# Designing a minibinder against ribosomal silencing factor RsfS

Target, RsfS from a Pseudomonadales bacterium: MNSTQLSQLAVHALEEMKGQDIVCLNVQELTQITDYMVIVTGTSTTHLRSLAEELTRQVKEAGQAILGDEGRDSAEWILVDLGGVVVHIMLARTRALYSLEDLWNFGSKPGEVPVPPAVKDED

Starting binder, 89 residues: LAELVARRLREGRRGLAALKEKRREAERRYDSEMLRRAFDHLDRAEAEFDRDFGRARTDEEKLRVLNSFRLKQIRVTVQVNAALLEARQ

This is the structural model for those sequences.
């Protein structure tokens, strides 16, 4: 499964669990960390954990490995690493504080590398 | 599996070095509690990584520790970038 297909699966799973304000950002040209970041808001800590659990279940059913997750204990901001996709599952207050969409438009990242020149048609 | 562990270790070390360089630059320019908290999270993540990676016995265990460290670095990066945007006010 390529990263685009994986991001679509992640969005679908989060929609099924009533995730709010789902955003999928193509960050391939912005960072080397991952290809896509998917951001979703949940209504409670229990809802965040349920979103993470269903996402994990559907990804595994599709034959893809989960590389890890982080933040389930406090469940204010859960990260799920699918490799080509990193999913941010957040309470509304936490999401507003960090404004992820704006940060990645301007932000630095660990392991910075030069952005390669654009290739028009080769993909 | 051992090749994947090695690649992730190189990536983790590179990411950590980049965040430490960003820390040095930020500390020269800003006096910000939000930045201090973000870099405290990095210090804790590094300590946890050093402990857990040193205890890991199998490549599977090492990979789990490395993947956890990668996620903590992503979180700290978001926190640092948010703090830098706020500090520019």
């Amino acid at each position: 499964m390529n990263s685009t297909q994986l991001s679509q699966l992640a969005v679908h799973a989060l929609e099924e669990m009533k995730g709010q304000d789902i955003v999928c950002l193509n960050v391939q040209e912005l960072t080397q960390i991952t290809d896509y970041m998917v951001i979703v808001t949940g209504t409670s800590t229990t809802h965040l954990r349920s979103l993470a659990e269903e996402l994990t279940r559907q990804v595994k059913e599709a034959g893809q490995a989960i590389l890890g997750d982080e933040g389930r204990d406090s469940a204010e901001w859960i990260l799920v690493d699918l490799g080509g996709v990193v999913v941010h599952i957040m309470l509304a207050r936490t999401r507003a504080l960090y404004s992820l969409e704006d940060l990645w438009n301007f932000g630095s990242k660990p392991g910075e590398v030069p952005v390669p020149p654009a290739v028009k048609d080769e993909d | 599996l051992a090749e994947l562990v090695a690649r992730r270790l190189r990536e983790g070390r590179r990411g950590l070095a980049a965040l430490k360089e960003k820390r040095r630059e930020a500390e020269r320019r800003y006096d910000s509690e939000m930045l201090r908290r973000a870099f405290d999270h990095l210090d804790r993540a590094e300590a946890e990584f050093d402990r857990d990676f040193g205890r890991a016995r199998t490549d599977e265990e090492k990979l789990r520790v490395l993947n956890s460290f990668r996620l903590k670095q992503i979180r700290v990066t978001v926190q640092v970038n948010a703090a830098l945007l706020e500090a520019r006010q």

The site combined target strand residues (L67 to E70, W77, L79 to D81, V86, H88), loop residues including I33 and G83, and a hydrophobic helical patch including L97, Y98, L100 and L103. The binder lay against it with its third helix, which held positions 67 to 88.

All structures and outcomes here were computed, and none was checked by experiment. Each variant was built on, and compared with, the best design so far, called the baseline.

## 1. A18S + R75T

Binder A18, in the first helix, had no stable contact. R75 formed a salt bridge with target E70, hydrogen-bonded to the W77 backbone and lay against W77 and L79.

Computed binding went down. The binder shifted, and T75 kept only the contact with W77. Threonine was probably too short to replace arginine, though A18S was not tested separately.

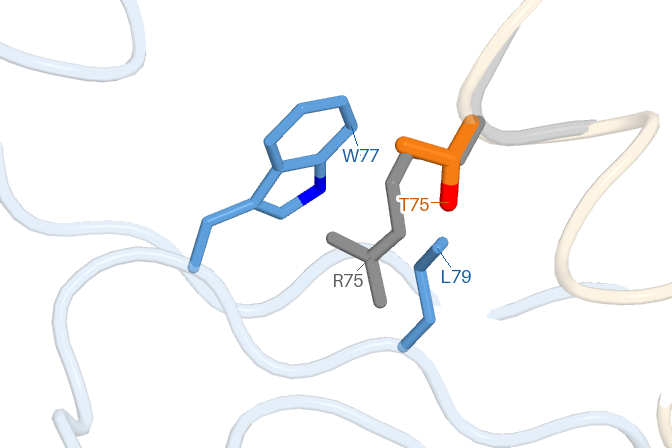
R75T superposed near target W77 and L79, with the old side chain gray, the new one orange and target residues blue. The close-ups each come from a single predicted structure, whose polar contacts are dashed; a bond that most other predictions lack is treated as absent in the text.

## 2. K72N + Q79F

Binder K72 grazed target E70, while Q79 rested on target W77 and Y98.

The pair underperformed in silico. N72 still grazed E70, but in a shifted pose F79 met only Y98, and binder A82 lost its contact with that tyrosine. A rigid ring may have fitted poorly here.

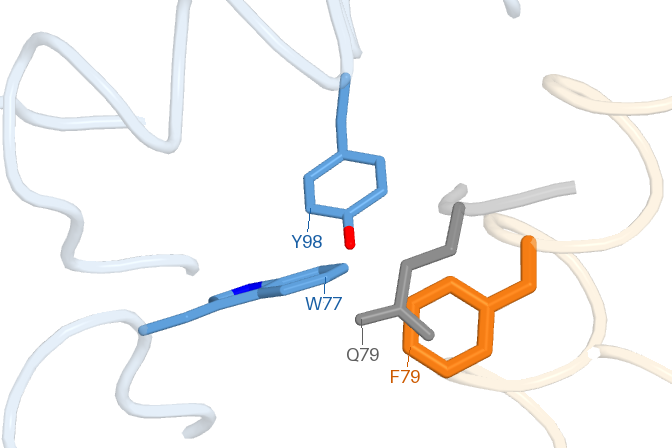
Q79F beside target W77 and Y98.

## 3. L71I

Binder L71 covered target G68, D69, L79 and D81.

The modelled interaction got stronger, and I71 entered the baseline. It traded G68 for E70 as the pose moved. Binder M34 reached target L97, while N67 lost a hydrogen bond to the target L67 backbone. Branching nearer the backbone may have seated the helix better.

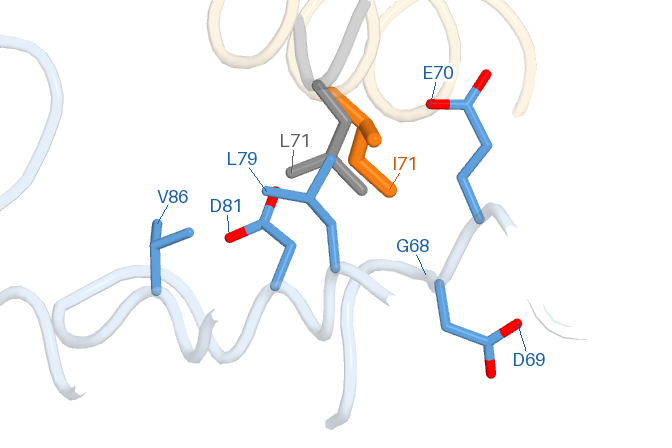
L71I among target G68, D69, E70, L79 and D81.

## 4. R70L + I74V

Binder R70 hydrogen-bonded to the backbones of target I33 and G83 and formed a salt bridge with D81. I74 nestled against target I33 and V86.

These changes were predicted to be severely damaging, and no reliable placement emerged. Leucine cannot make arginine's polar bonds, and valine fills less space than isoleucine, so either could have been responsible.

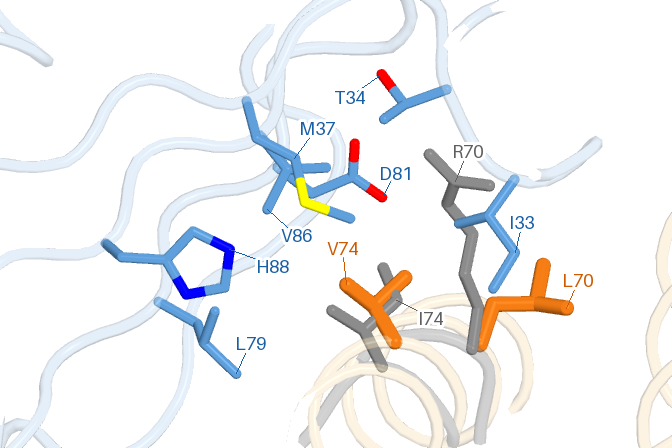
R70L + I74V near target I33, D81 and V86.

## 5. I74A + R88N

Binder I74 touched target I33 and V86, and R88 leaned on target F106.

Computed binding fell sharply. A74 reached only I33 and N88 had no lasting partner, although binder M34 picked up target Y98. Alanine likely left a hydrophobic hollow unfilled, but the loss at 88 may also have mattered.

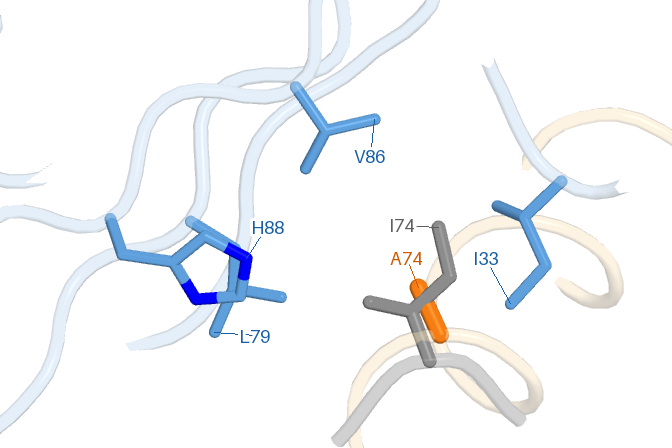
I74A near target I33, L79 and V86.

## 6. Q79E + L85E

Binder Q79 lay on target W77 and Y98, and L85 on target F106.

The pair was predicted to be tolerated, with no real gain, so the baseline stood. The pose shifted: E79 kept both aromatic partners, binder E85 and R88 lost F106, and R70 settled against target I33. Contact with F106 appeared dispensable.

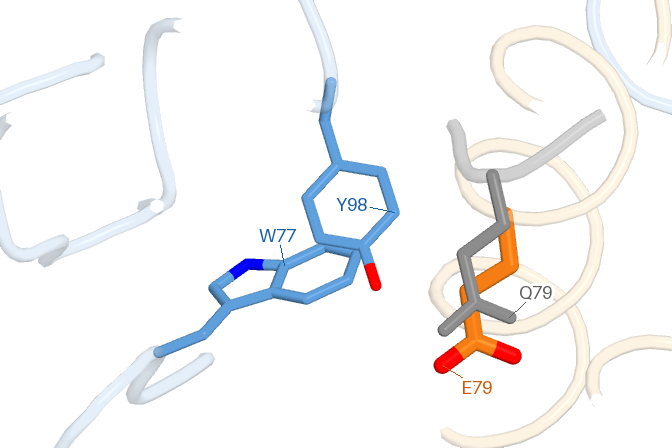
Q79E beside target W77 and Y98.

## 7. R37D + Q79M

Binder R37, in the second helix, had no consistent partner. Q79 adjoined target W77 and Y98.

This variant was predicted to bind more tightly, and both changes were kept. M79 held the same partners and D37 made no contact, while the binder's contacts with target L97 and F106 lapsed. Flexible, nonpolar methionine plausibly suited the aromatic rings, though its effect was not separated from R37D.

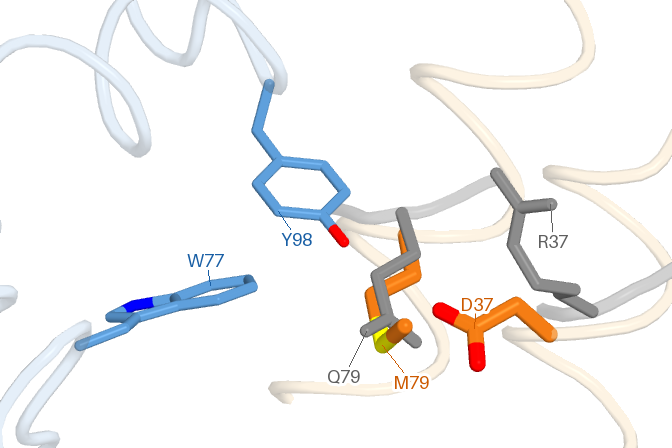
Q79M + R37D, with target W77 and Y98.

## 8. I71R + K72R

Binder I71 sat on target D69, E70, L79 and D81, and K72 touched target E70.

The modelled interaction got weaker. Yet R71 added target G68 and a hydrogen bond to the L67 backbone, and R72 formed a salt bridge with E70. The contacts did not explain the decline, although partly burying a charge at 71 may have been costly.

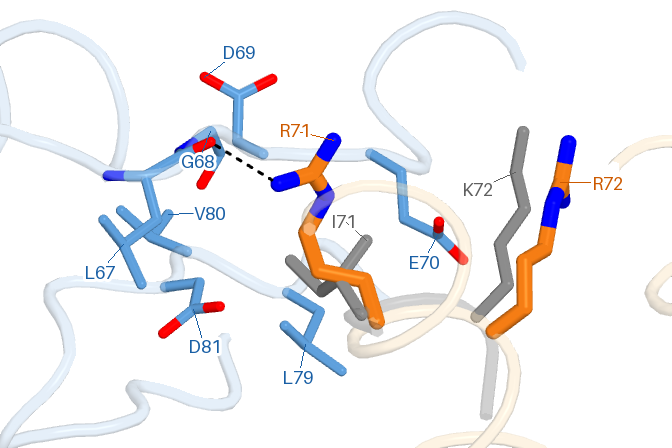
I71R + K72R along target L67, G68, D69 and E70.

## 9. R29Y + N67L

Binder R29, in the first helix, formed a salt bridge with target D123. N67 rested against target L67.

Computed binding went up, and the variant became the baseline. Y29 made no stable contact, while binder L67 stayed against target L67. Pairing two leucines may have improved hydrophobic burial, but the credit could not be divided between the changes.

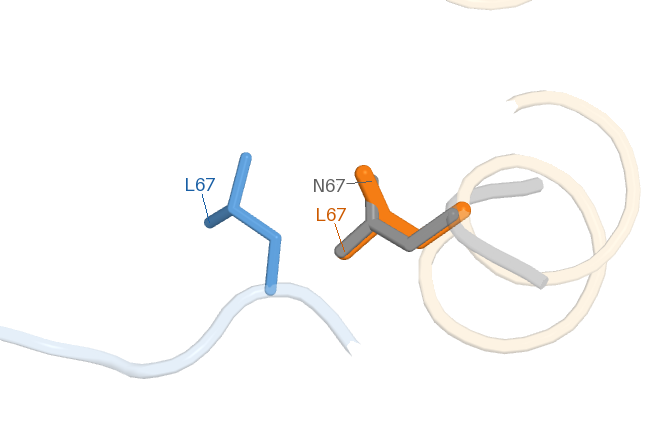
N67L beside target L67.

## 10. R75F + M79F

Binder R75 bonded to the charge of target E70 and the backbones of E70 and W77, and lay across W77 and L79. M79 touched target W77 and Y98.

The variant underperformed badly in silico and had no dependable pose. Phenylalanine at 75 could supply none of the polar bonds, and the two rings may have crowded W77.

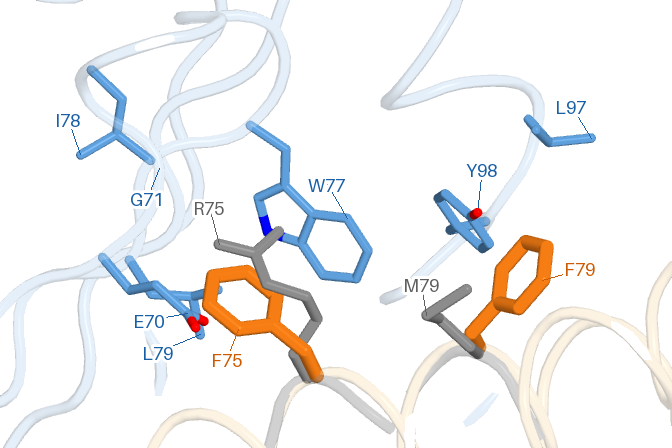
R75F + M79F superposed near target E70, W77, L79 and Y98.

## 11. I71F + L85Q

Binder I71 contacted target D69, E70, L79 and D81, and L85 now rested on target L103.

The modelled interaction got much weaker. F71 added target G68, while Q85 only brushed S99, D102 and L103. Binder K72 lost a salt bridge to target E70, R75 its bond to that residue's backbone, and M79 its contact with W77. The ring may have displaced its neighbours, though the loss of leucine at 85 could also have contributed.

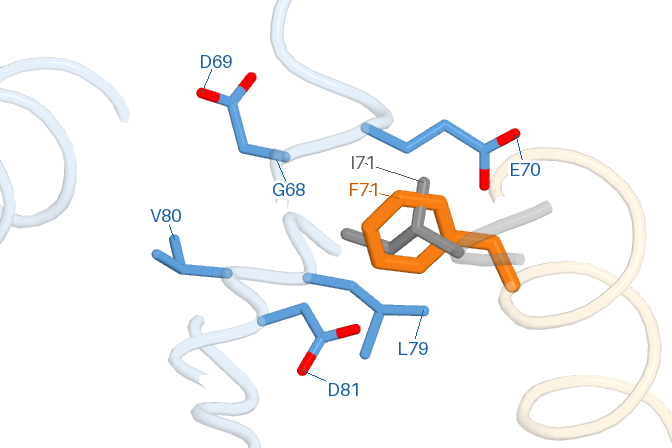
I71F among target G68, D69, E70, L79 and D81.

## 12. R75K

Binder R75 made its salt bridge and backbone hydrogen bonds with target E70 and W77, and covered W77 and L79.

With lysine, the binder was predicted to bind more weakly. K75 kept everything except the bond to the E70 backbone, and binder K72 lost its salt bridge. Charge alone seemed insufficient, perhaps because arginine's broad guanidinium group can reach more acceptors at once.

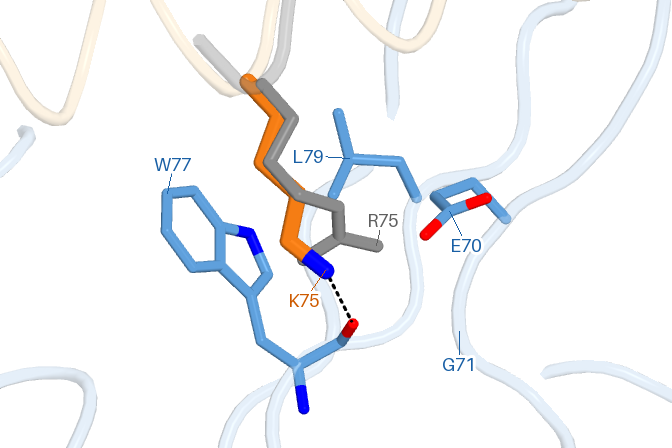
R75K near target E70, W77 and L79.

## 13. I74R

Binder I74 fitted among target I33, L79 and V86.

This change was predicted to be highly damaging, and the binder could not be placed with confidence. A long, charged side chain was probably incompatible with this hydrophobic hollow.

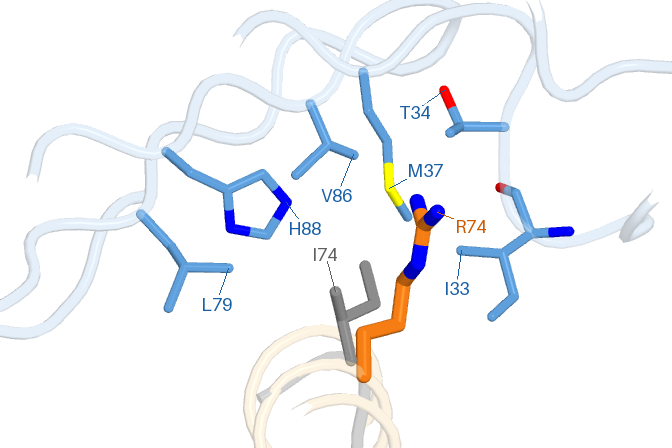
I74R superposed near target I33, L79 and V86.

## 14. R75M

Binder R75 combined polar bonds to target E70 and W77 with nonpolar contact on W77 and L79.

Computed binding dropped steeply. M75 touched E70 and W77 but made no polar bonds and lost L79, and the salt bridge from binder K72 also disappeared. A long side chain without polarity apparently could not substitute.

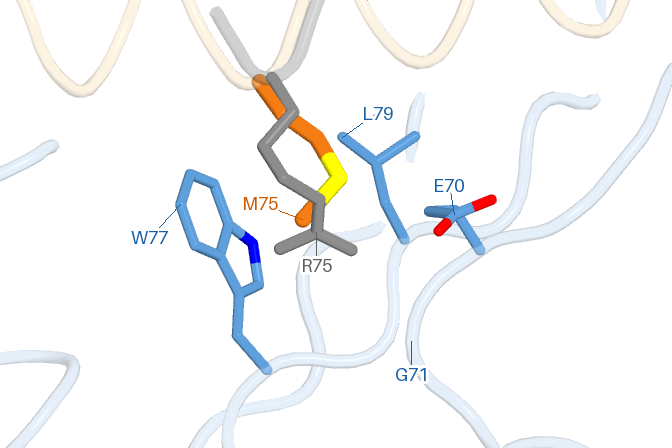
R75M near target E70, W77 and L79.

## 15. L67I + V78I

Binder L67 met target L67, and V78 sat against target W77 and L100.

The variant underperformed in silico. Both isoleucines kept those partners, but the pose moved, costing binder R70 its hydrogen bond to target G83 and I74 its contact with V86. Extra bulk at 78 or altered branching at 67 may have nudged the helix.

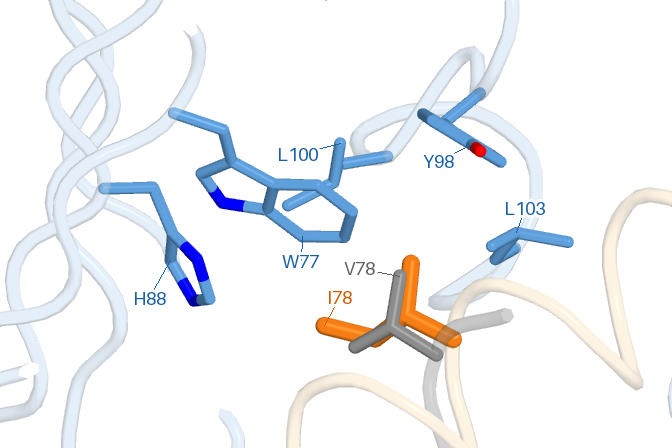
V78I among target W77, Y98, L100 and L103.

## 16. R75Q

Binder R75 tied target E70 to W77 through its polar bonds while lying on W77 and L79.

Glutamine was predicted to bind far more weakly. Q75 still lay on W77 and L79 but formed neither the salt bridge nor the backbone bonds. As with methionine, removing the charge hurt more than switching to lysine, suggesting that both charge and bonding geometry mattered.

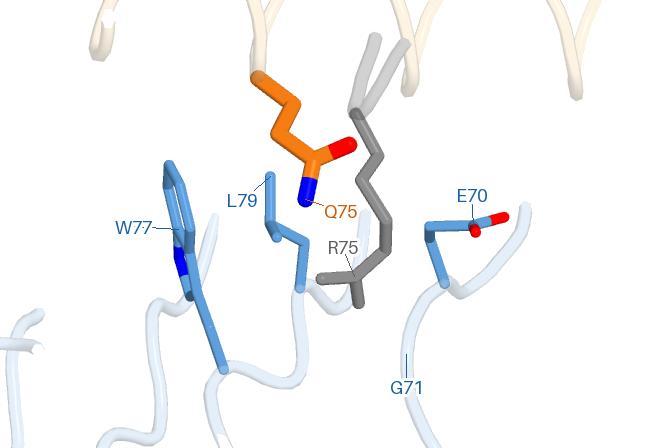
R75Q near target E70, W77 and L79.

## 17. R8K + R70N

Binder R8, in the first helix, skimmed target L67. R70 bridged to target D81 and hydrogen-bonded to the I33 and G83 backbones.

The modelled interaction became far weaker. K8 had no stable contact, and N70 made only a hydrogen bond to D81. Short, neutral asparagine was the likelier cause, although it was not tested alone.

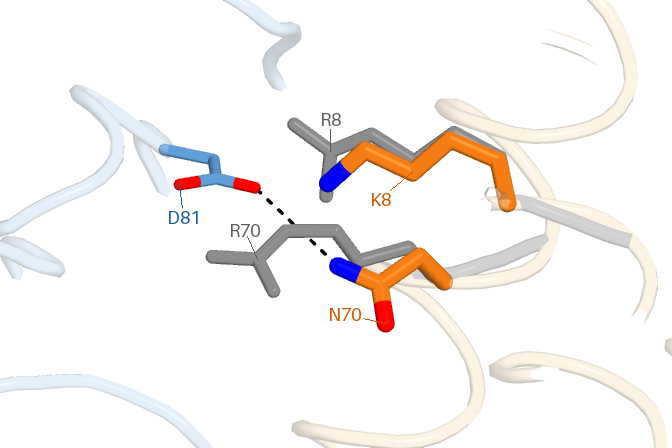
R70N + R8K superposed, with target D81.

## What the target wants from a binder

The best design was variant 9, carrying R29Y + R37D + N67L + L71I + Q79M. It had a confident modelled interface and was predicted to bind far more tightly than the start.

Final binder: LAELVARRLREGRRGLAALKEKRREAERYYDSEMLRDAFDHLDRAEAEFDRDFGRARTDEEKLRVLLSFRIKQIRVTVMVNAALLEARQ

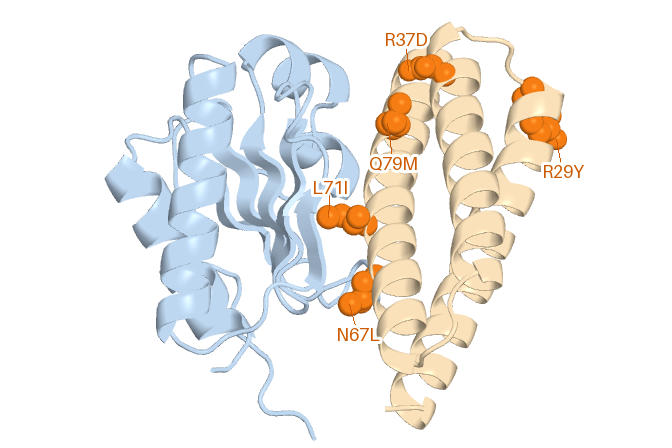
The final complex, with the target pale blue, the binder pale orange and side chains that differ from the start as orange spheres.

The predictions favored a helix secured by arginines at binder positions 70 and 75. R70 engaged target D81 and nearby loop backbones, while R75 engaged E70 and W77. The evidence was firmest at 75, where even lysine fell short.

Around these, they favored aliphatic side chains of fitting size: isoleucine at 74 against target I33, L79 and V86, and isoleucine at 71 over the strands. Leucine at 67 and methionine at 79, facing target L67 and the W77/Y98 rings respectively, each arrived with a second change and were less certain. Binder V78, A82 and L85 covered the helical patch.

The predictions argued against replacing either arginine or putting a charge at 74. Variants with a smaller residue at 74, arginine at 71, or phenylalanine at 71 or 79 also fared worse, though always alongside another change. Fit and chemistry seemed to matter more than simply adding contacts.